The target is a PF13031 family protein from Leptospira, with the sequence: MSEPNYYVSAIRKNQSRARIEHLKVSAISNSIDYGTFWTRESVRNFIKQGFVFYTVYKDSTRTWRKGAHIKLYGDDFLTTDRDSTSKDNLENLPEE

Its site spans strands, a helix and neighbouring loops. The binder is a 123-residue nanobody (VHH), which starts as: QLQLQESGPGLVKPSETLSLTCTVSGGSVLIEGYLSGWIRQPPGKGLEWIGHIDYSGATAYNPSLENRVTISVDTSKNQFSLKLSSVTAADTAVYYCARVDLLKDSPLGFDVRGQGTLVTVSS

A model of the two together, with the target as the first chain:
Amino acid sequence: MSEPNYYVSAIRKNQSRARIEHLKVSAISNSIDYGTFWTRESVRNFIKQGFVFYTVYKDSTRTWRKGAHIKLYGDDFLTTDRDSTSKDNLENLPEE
Amino acid sequence: QLQLQESGPGLVKPSETLSLTCTVSGGSVLIEGYLSGWIRQPPGKGLEWIGHIDYSGATAYNPSLENRVTISVDTSKNQFSLKLSSVTAADTAVYYCARVDLLKDSPLGFDVRGQGTLVTVSS
Repeated sequence: MSEPNYYVSAIRKNQSRARIEHLKVSAISNSIDYGTFWTRESVRNFIKQGFVFYTVYKDSTRTWRKGAHIKLYGDDFLTTDRDSTSKDNLENLPEE
Repeated sequence: QLQLQESGPGLVKPSETLSLTCTVSGGSVLIEGYLSGWIRQPPGKGLEWIGHIDYSGATAYNPSLENRVTISVDTSKNQFSLKLSSVTAADTAVYYCARVDLLKDSPLGFDVRGQGTLVTVSS
């Protein structure tokens, strides 16, 4: 059950820049560059339903690489680290 | 204006395949920024997403069901379909086809749905 359904490649933050508001999502496919922005709540709801999201990043050769599993921390926060102590720790994704 | 209508048999025998079709009117079955898919509600339980298809035609299935689920689209008929194989009594539910607006916060996780169709798996 660790195979992803979706990749996340970018984020958008709210006006105050305190919080991720949207995530750029694509199905596992060759079209990561043309993903669609989902609200944070839409991503949260699909994770609650059991869908699997991973971050992706471009390496130095401009090849997409699978990153970290996106999980819920508590009821409300998205996290990607293995100890799950940071809230909204997806901040390493590029902003678009 | 956008409408979704489920059709298909309401009674399916155990071990057989549940097959439903959703006819979309008032809009295209595939639209950028939206998912089209299937949800169900077993008796006395909450809504469960089965799977969906995006604008590109790519599918994603709930991992709890994914080895039994196929969603396909026929753009010439403006329809999309569900096949759920090897059904048991646990698959008895009201089945809805649905559309999700990915830029809208929705408490139910969908924007528009059909009226639903009960499918009973008779053991």

Numbering is sequential along each chain, not by an antibody scheme. All structures and binding effects here are computed, not measured.

Initially, binder Leu35 (CDR1), His52 and Ala60 (CDR2), and framework Trp49 cover an aromatic patch formed by target Tyr6, Trp38, Phe46 and Phe51. In CDR3, Leu102 rests on target Trp38 and pairs backbone to backbone with target Thr39. This design is the initial running best.

Val100→Leu is predicted, relative to the running best, to be detrimental to binding. This CDR3 valine has no stable target contact, yet the variant cannot be placed reliably on the target. Lost contacts do not explain this; the larger side chain may disturb the loop.

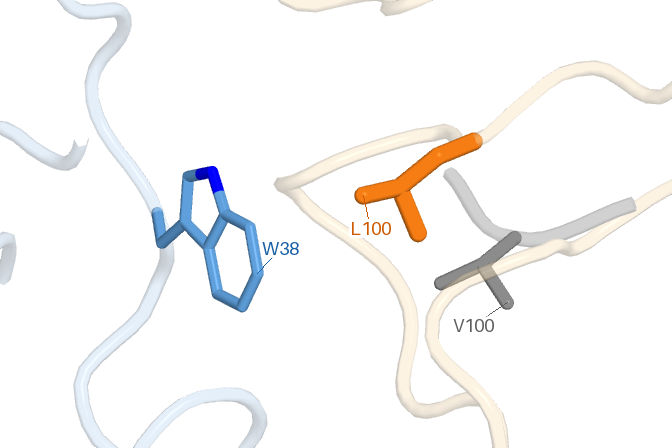
Val100→Leu near target Trp38, with the old side chain gray, the new one orange and target residues blue. Throughout, dashed lines are the polar contacts of just the one model drawn; the text goes by what most predictions agree on, which may be fewer bonds.

Ser56→Tyr is computed to be favorable for binding and becomes the running best. The CDR2 serine makes no lasting contact, whereas the tyrosine reaches target Tyr34, plausibly burying more surface. Binder Asp54 and the Leu102 backbone gain hydrogen bonds to target Asn30 and Ser42, respectively, and binder Pro63 meets target Ser2.

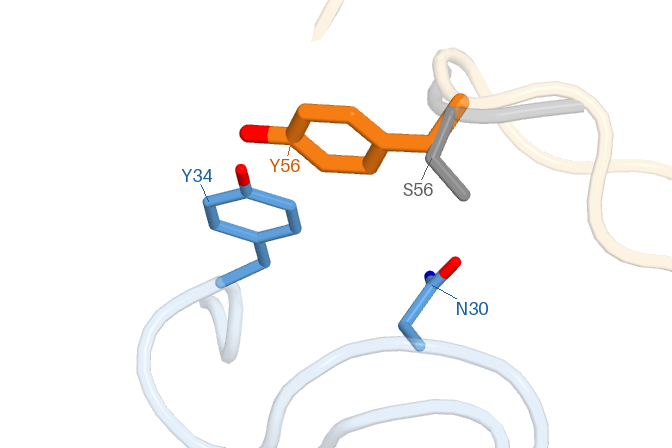
Ser56→Tyr with target Asn30 and Tyr34.

Under Tyr56→Gly, modelled binding is much worse, so Tyr56 stays. Packing against target Tyr34 disappears, as do the contacts of binder Pro63 and Val100 with target Ser2 and Phe46, respectively. Besides removing the ring, glycine may loosen CDR2.

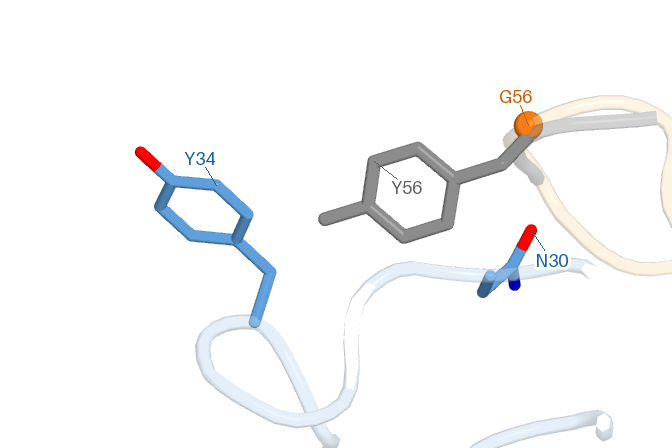
Tyr56→Gly with target Asn30 and Tyr34.

Predicted affinity for the Asp54→Thr + Tyr61→Arg + Val100→Met + Ser106→Asn variant drops sharply. In the running best, Asp54 hydrogen-bonds to target Asn30, Val100 lies against target Phe46, and the Tyr61 and Ser106 backbones bond to target Asn5 and Asn45, respectively. The variant has no dependable bound arrangement, and no single swap can be blamed.

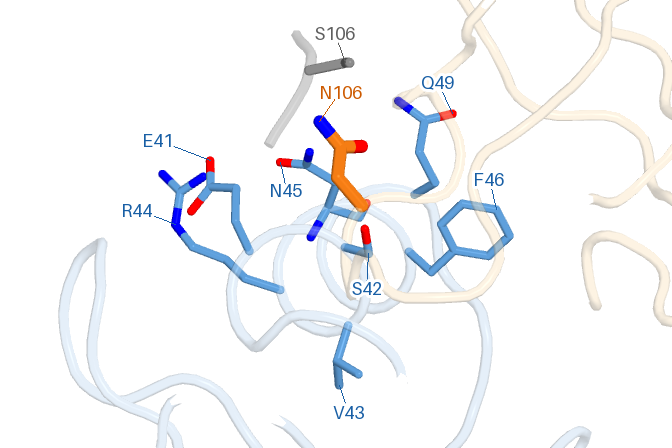
Ser106→Asn, overlaid on the earlier design's pose, near target Glu41, Ser42 and Asn45.

The Pro107→Arg variant is expected to bind about as strongly and is not kept. Either residue at this CDR3 position only grazes target Asn45. Binder Leu103 gains contact with target Phe37, perhaps offsetting the loss of binder Asp105's hydrogen bond to target Thr39 and binder Pro63's contact with target Ser2.

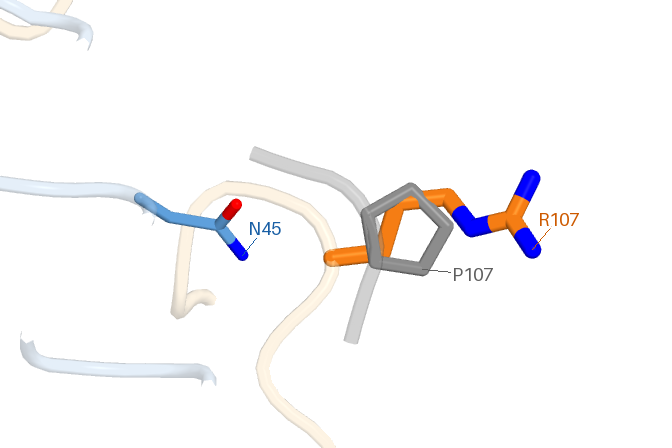
Pro107→Arg beside target Asn45.

Once Leu102→His is introduced, the modelled interaction weakens greatly. Leucine sits against target Trp38 while its backbone bonds to target Thr39 and Ser42; with histidine, no convincing complex emerges. A polar ring may fit poorly where the two backbones approach so closely.

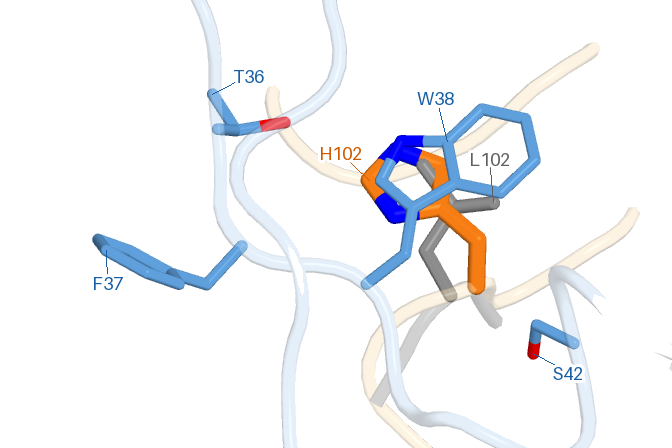
Leu102→His among target Thr36, Phe37, Trp38 and Ser42.

His52→Phe + Tyr56→Phe + Leu102→His + Ser106→Ile is predicted to be highly detrimental to binding, and its position on the target is uncertain. Phenylalanine cannot reproduce His52's hydrogen bond to target Tyr6, and the residues contacting target Tyr34 and Asn45 also change. However, Leu102→His alone could account for the decline, so little can be concluded about its companions.

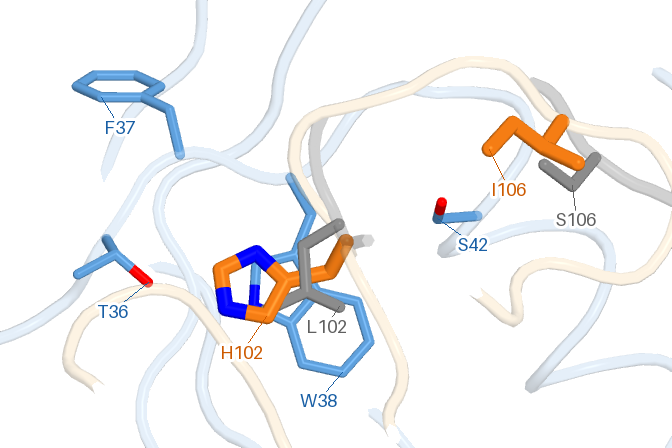
Leu102→His and Ser106→Ile with target Thr36, Phe37, Trp38 and Ser42.

Leu102→Pro is modelled as favorable for binding and joins Tyr56 in the running best. Proline preserves the packing on target Trp38 and the backbone bonds to target Thr39 and Ser42, with added backbone bonding to that threonine. Binder Leu103 gains contact with target Phe37 and Trp38, although binder Pro63 and Val100 release target Ser2 and Phe46. The nonpolar ring may hold CDR3 in a shape suited to the target strand.

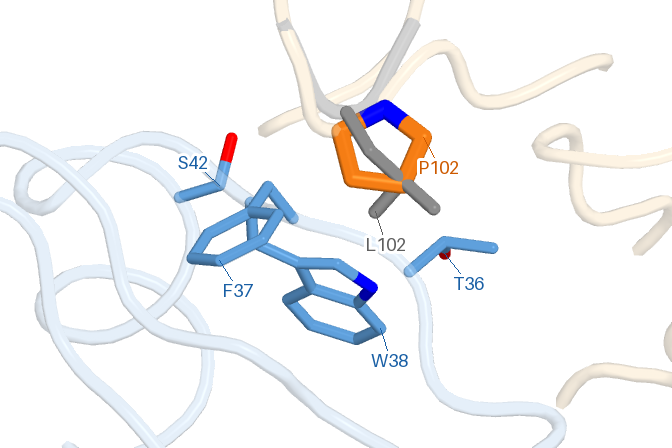
Leu102→Pro among target Thr36, Phe37, Trp38 and Ser42.

Under His52→Glu + Ala58→Leu + Pro102→Thr + Lys104→Leu, predicted binding is far worse, with no trustworthy placement. Glutamate puts a charge where histidine meets target Phe46 and Phe51, leucine adds bulk where Ala58 skims target Ala27, Ser29 and Asn30, and threonine removes proline's constraint. Lys104 bonds to target Ser42 through its backbone. The effects cannot be separated.

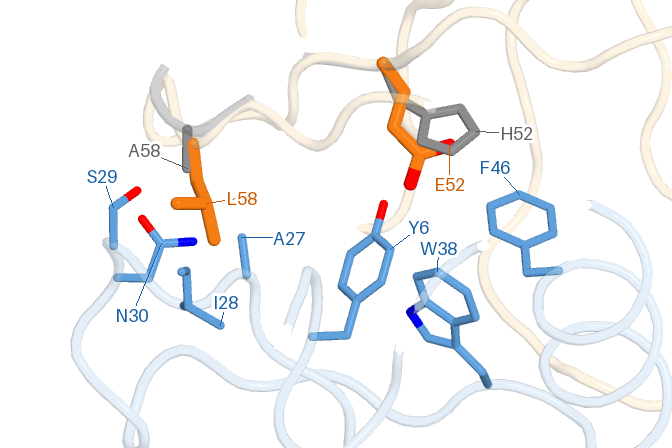
His52→Glu and Ala58→Leu, overlaid on the earlier design's pose, near target Tyr6, Ala27, Asn30 and Phe46.

Predicted affinity for the Pro102→Gly variant falls steeply, and no bound geometry is well supported. Glycine could in principle make the same backbone bonds, so the likelier causes are lost packing against target Trp38 and a more flexible loop.

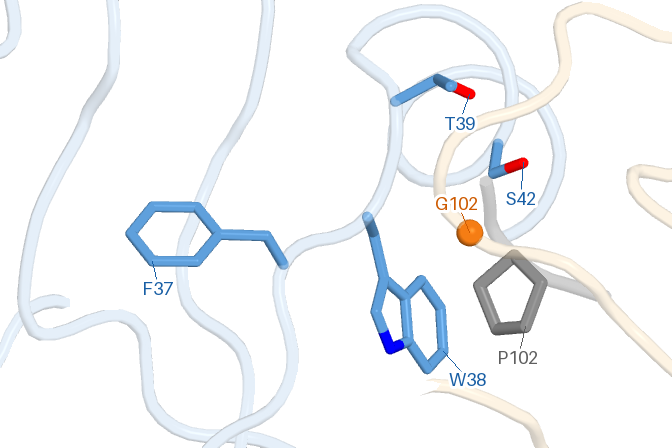
Pro102→Gly with target Phe37, Trp38, Thr39 and Ser42.

The Gly33→Asn variant is expected to bind about as strongly, leaving the running best unchanged. In CDR1, asparagine turns a glancing contact with target Thr36 into packing, but binder Leu103 loses target Trp38. The two changes may cancel.

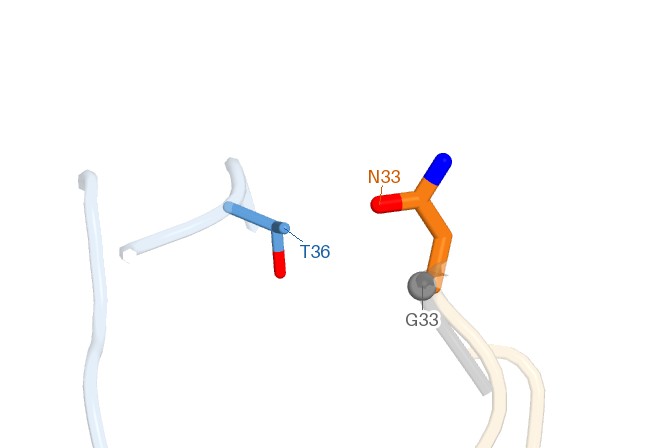
Gly33→Asn beside target Thr36.

Once Ser106→Val is introduced, the computed interaction persists essentially unaltered, and serine is retained. The backbone hydrogen bond to target Asn45 gives way to a marginal contact, suggesting that this bond contributes little.

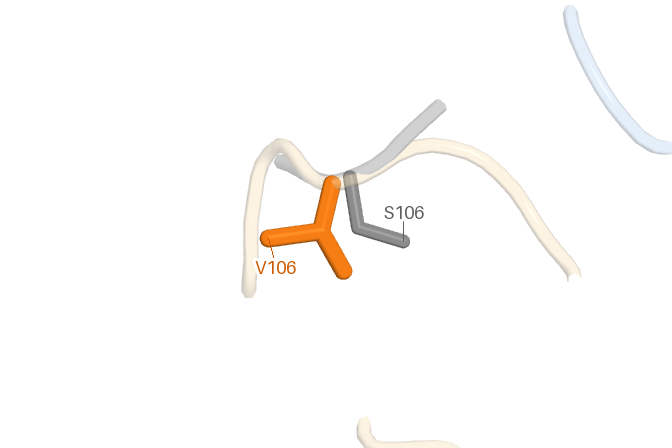
Ser106→Val, with no target residue near enough to draw.

Ala60→Leu is predicted to be detrimental to binding relative to the running best. Leucine extends alanine's contact with target Tyr6 to target Asn5 and Ala27. However, binder His52 loses target Phe51, and binder Tyr61 loses its backbone bond to target Asn5. The extra bulk may push neighbouring CDR2 residues off their partners.

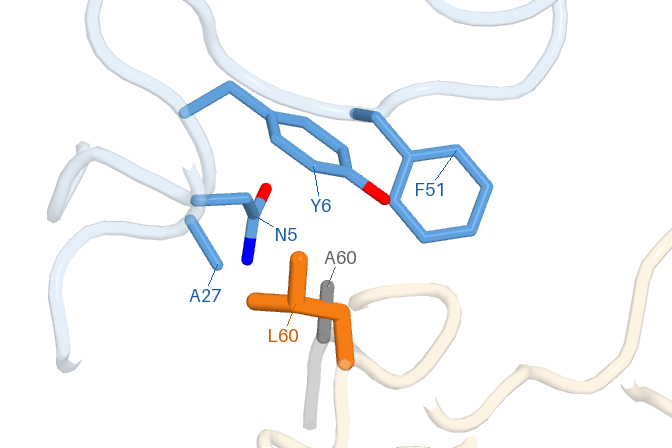
Ala60→Leu among target Asn5, Tyr6, Ala27 and Phe51.

Leu103→Tyr is computed to be roughly neutral for binding and is not carried forward. Tyrosine keeps target Phe37 but trades target Trp38 for target His22, while binder Asp105 settles against target Thr39. The larger ring appears to redistribute contact without improving it.

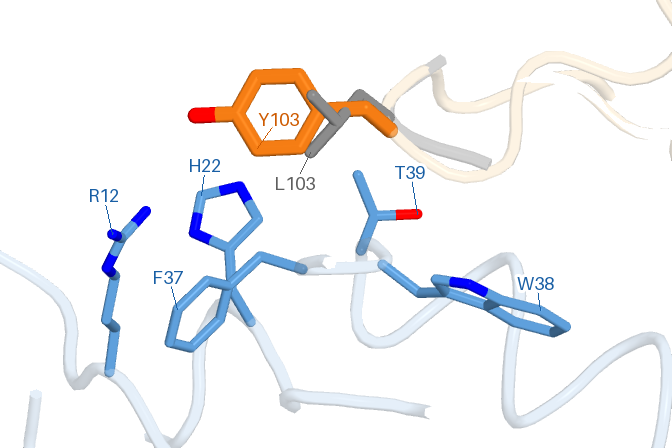
Leu103→Tyr with target His22, Phe37, Trp38 and Thr39.

Under Leu35→Thr, modelled binding is much worse, and the complex becomes ill-defined. Leucine bridges target Trp38 on a strand and target Phe46 on the helix. Threonine, shorter and more polar, probably cannot fill the space between these rings.

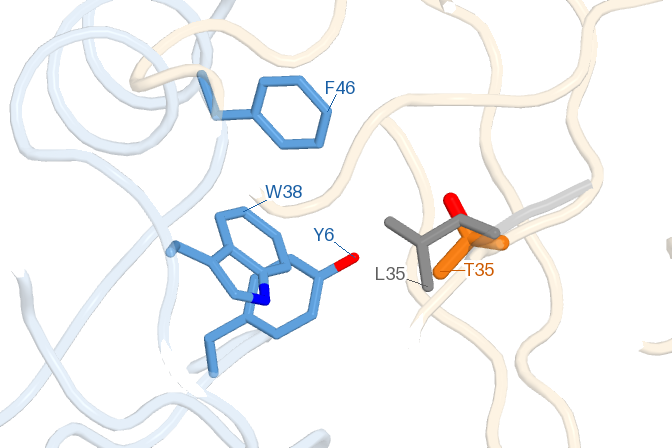
Leu35→Thr, overlaid on the earlier design's pose, with target Tyr6, Trp38 and Phe46.

Predicted affinity for the Gly33→Leu + Tyr56→Arg + Ala60→Gly + Pro102→Ser variant goes far down, with no reliable placement. The swaps add bulk near target Thr36 and replace the side chains lying against target Asn30 and Tyr34, target Tyr6, and target Trp38. Losing proline is a plausible cause, given Pro102→Gly, but is not isolated here.

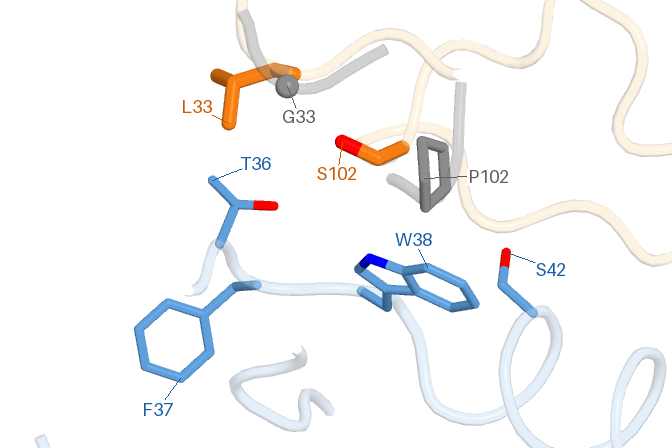
Pro102→Ser and Gly33→Leu, overlaid on the earlier design's pose, near target Thr36, Phe37, Trp38 and Ser42.

The Gly33→Asn + Ser36→Gln + Tyr56→Phe + Leu103→Glu variant is expected to bind more strongly and becomes the running best. Glu103 gives up target Phe37 but stays against target Trp38 and gains a hydrogen bond to target Thr36. Phe56 keeps target Asn30 and loses target Tyr34, Asn33 only brushes target Thr36, and binder position 36 makes no consistent contact before or after. Binder Ala60 and Asp105 gain packing on target Phe51 and Thr39, respectively, while Pro102 loses its added bond to that threonine. Glutamate's carbon stem and polar tip plausibly suit this mixed surface, but no swap can be credited alone.

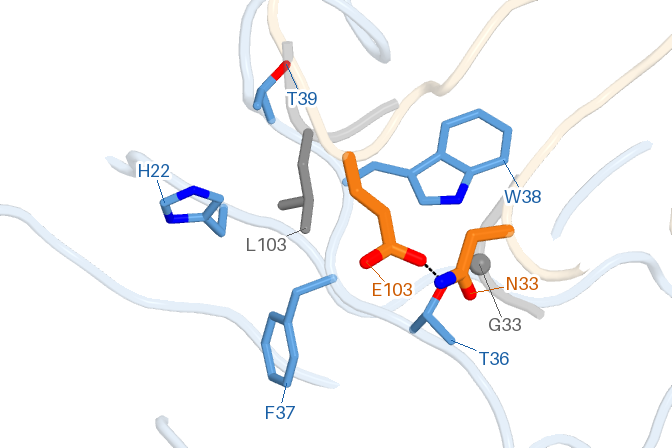
Leu103→Glu and Gly33→Asn with target Thr36, Phe37 and Trp38.

The overall best carries Gly33→Asn + Ser36→Gln + Ser56→Phe + Leu102→Pro + Leu103→Glu. It is predicted to bind far better than the start, with moderate confidence in the modelled interface. Its sequence is: QLQLQESGPGLVKPSETLSLTCTVSGGSVLIENYLQGWIRQPPGKGLEWIGHIDYFGATAYNPSLENRVTISVDTSKNQFSLKLSSVTAADTAVYYCARVDPEKDSPLGFDVRGQGTLVTVSS

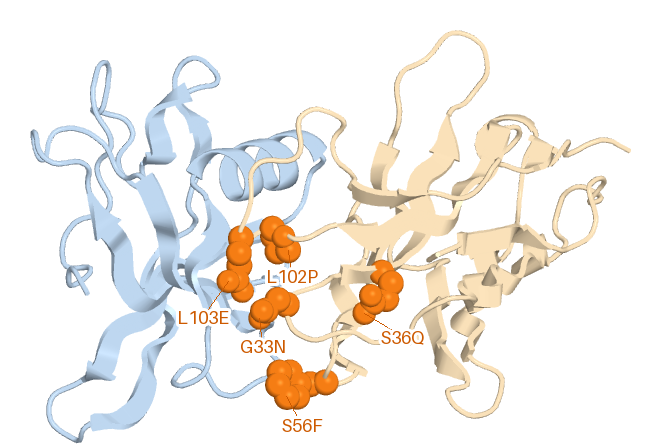
The final complex, with the target pale blue, the binder pale orange and side chains that differ from the start as orange spheres.

The predictions favor a binder that covers the target's aromatic patch and pairs its CDR3 backbone with target Thr39. The patch is served by hydrophobic binder Leu35 and small Ala60, together with Trp49 and His52, neither of which is varied alone. Binder Asp54 and Asp105 supply hydrogen bonds to target Asn30 and Thr39, and the framework bonds to target Gln49. Binder position 102 favors a nonpolar side chain against target Trp38, with proline ahead of leucine, and position 56 favors an aromatic ring near target Asn30 and Tyr34. Binder position 103 accepts leucine, tyrosine or, in the best combination, glutamate, while positions 33, 106 and 107 are indifferent to the single swaps tried. The predictions disfavor enlarging binder positions 60 or 100 to leucine, shortening Leu35 to threonine, and placing glycine at 56 or glycine or histidine at 102.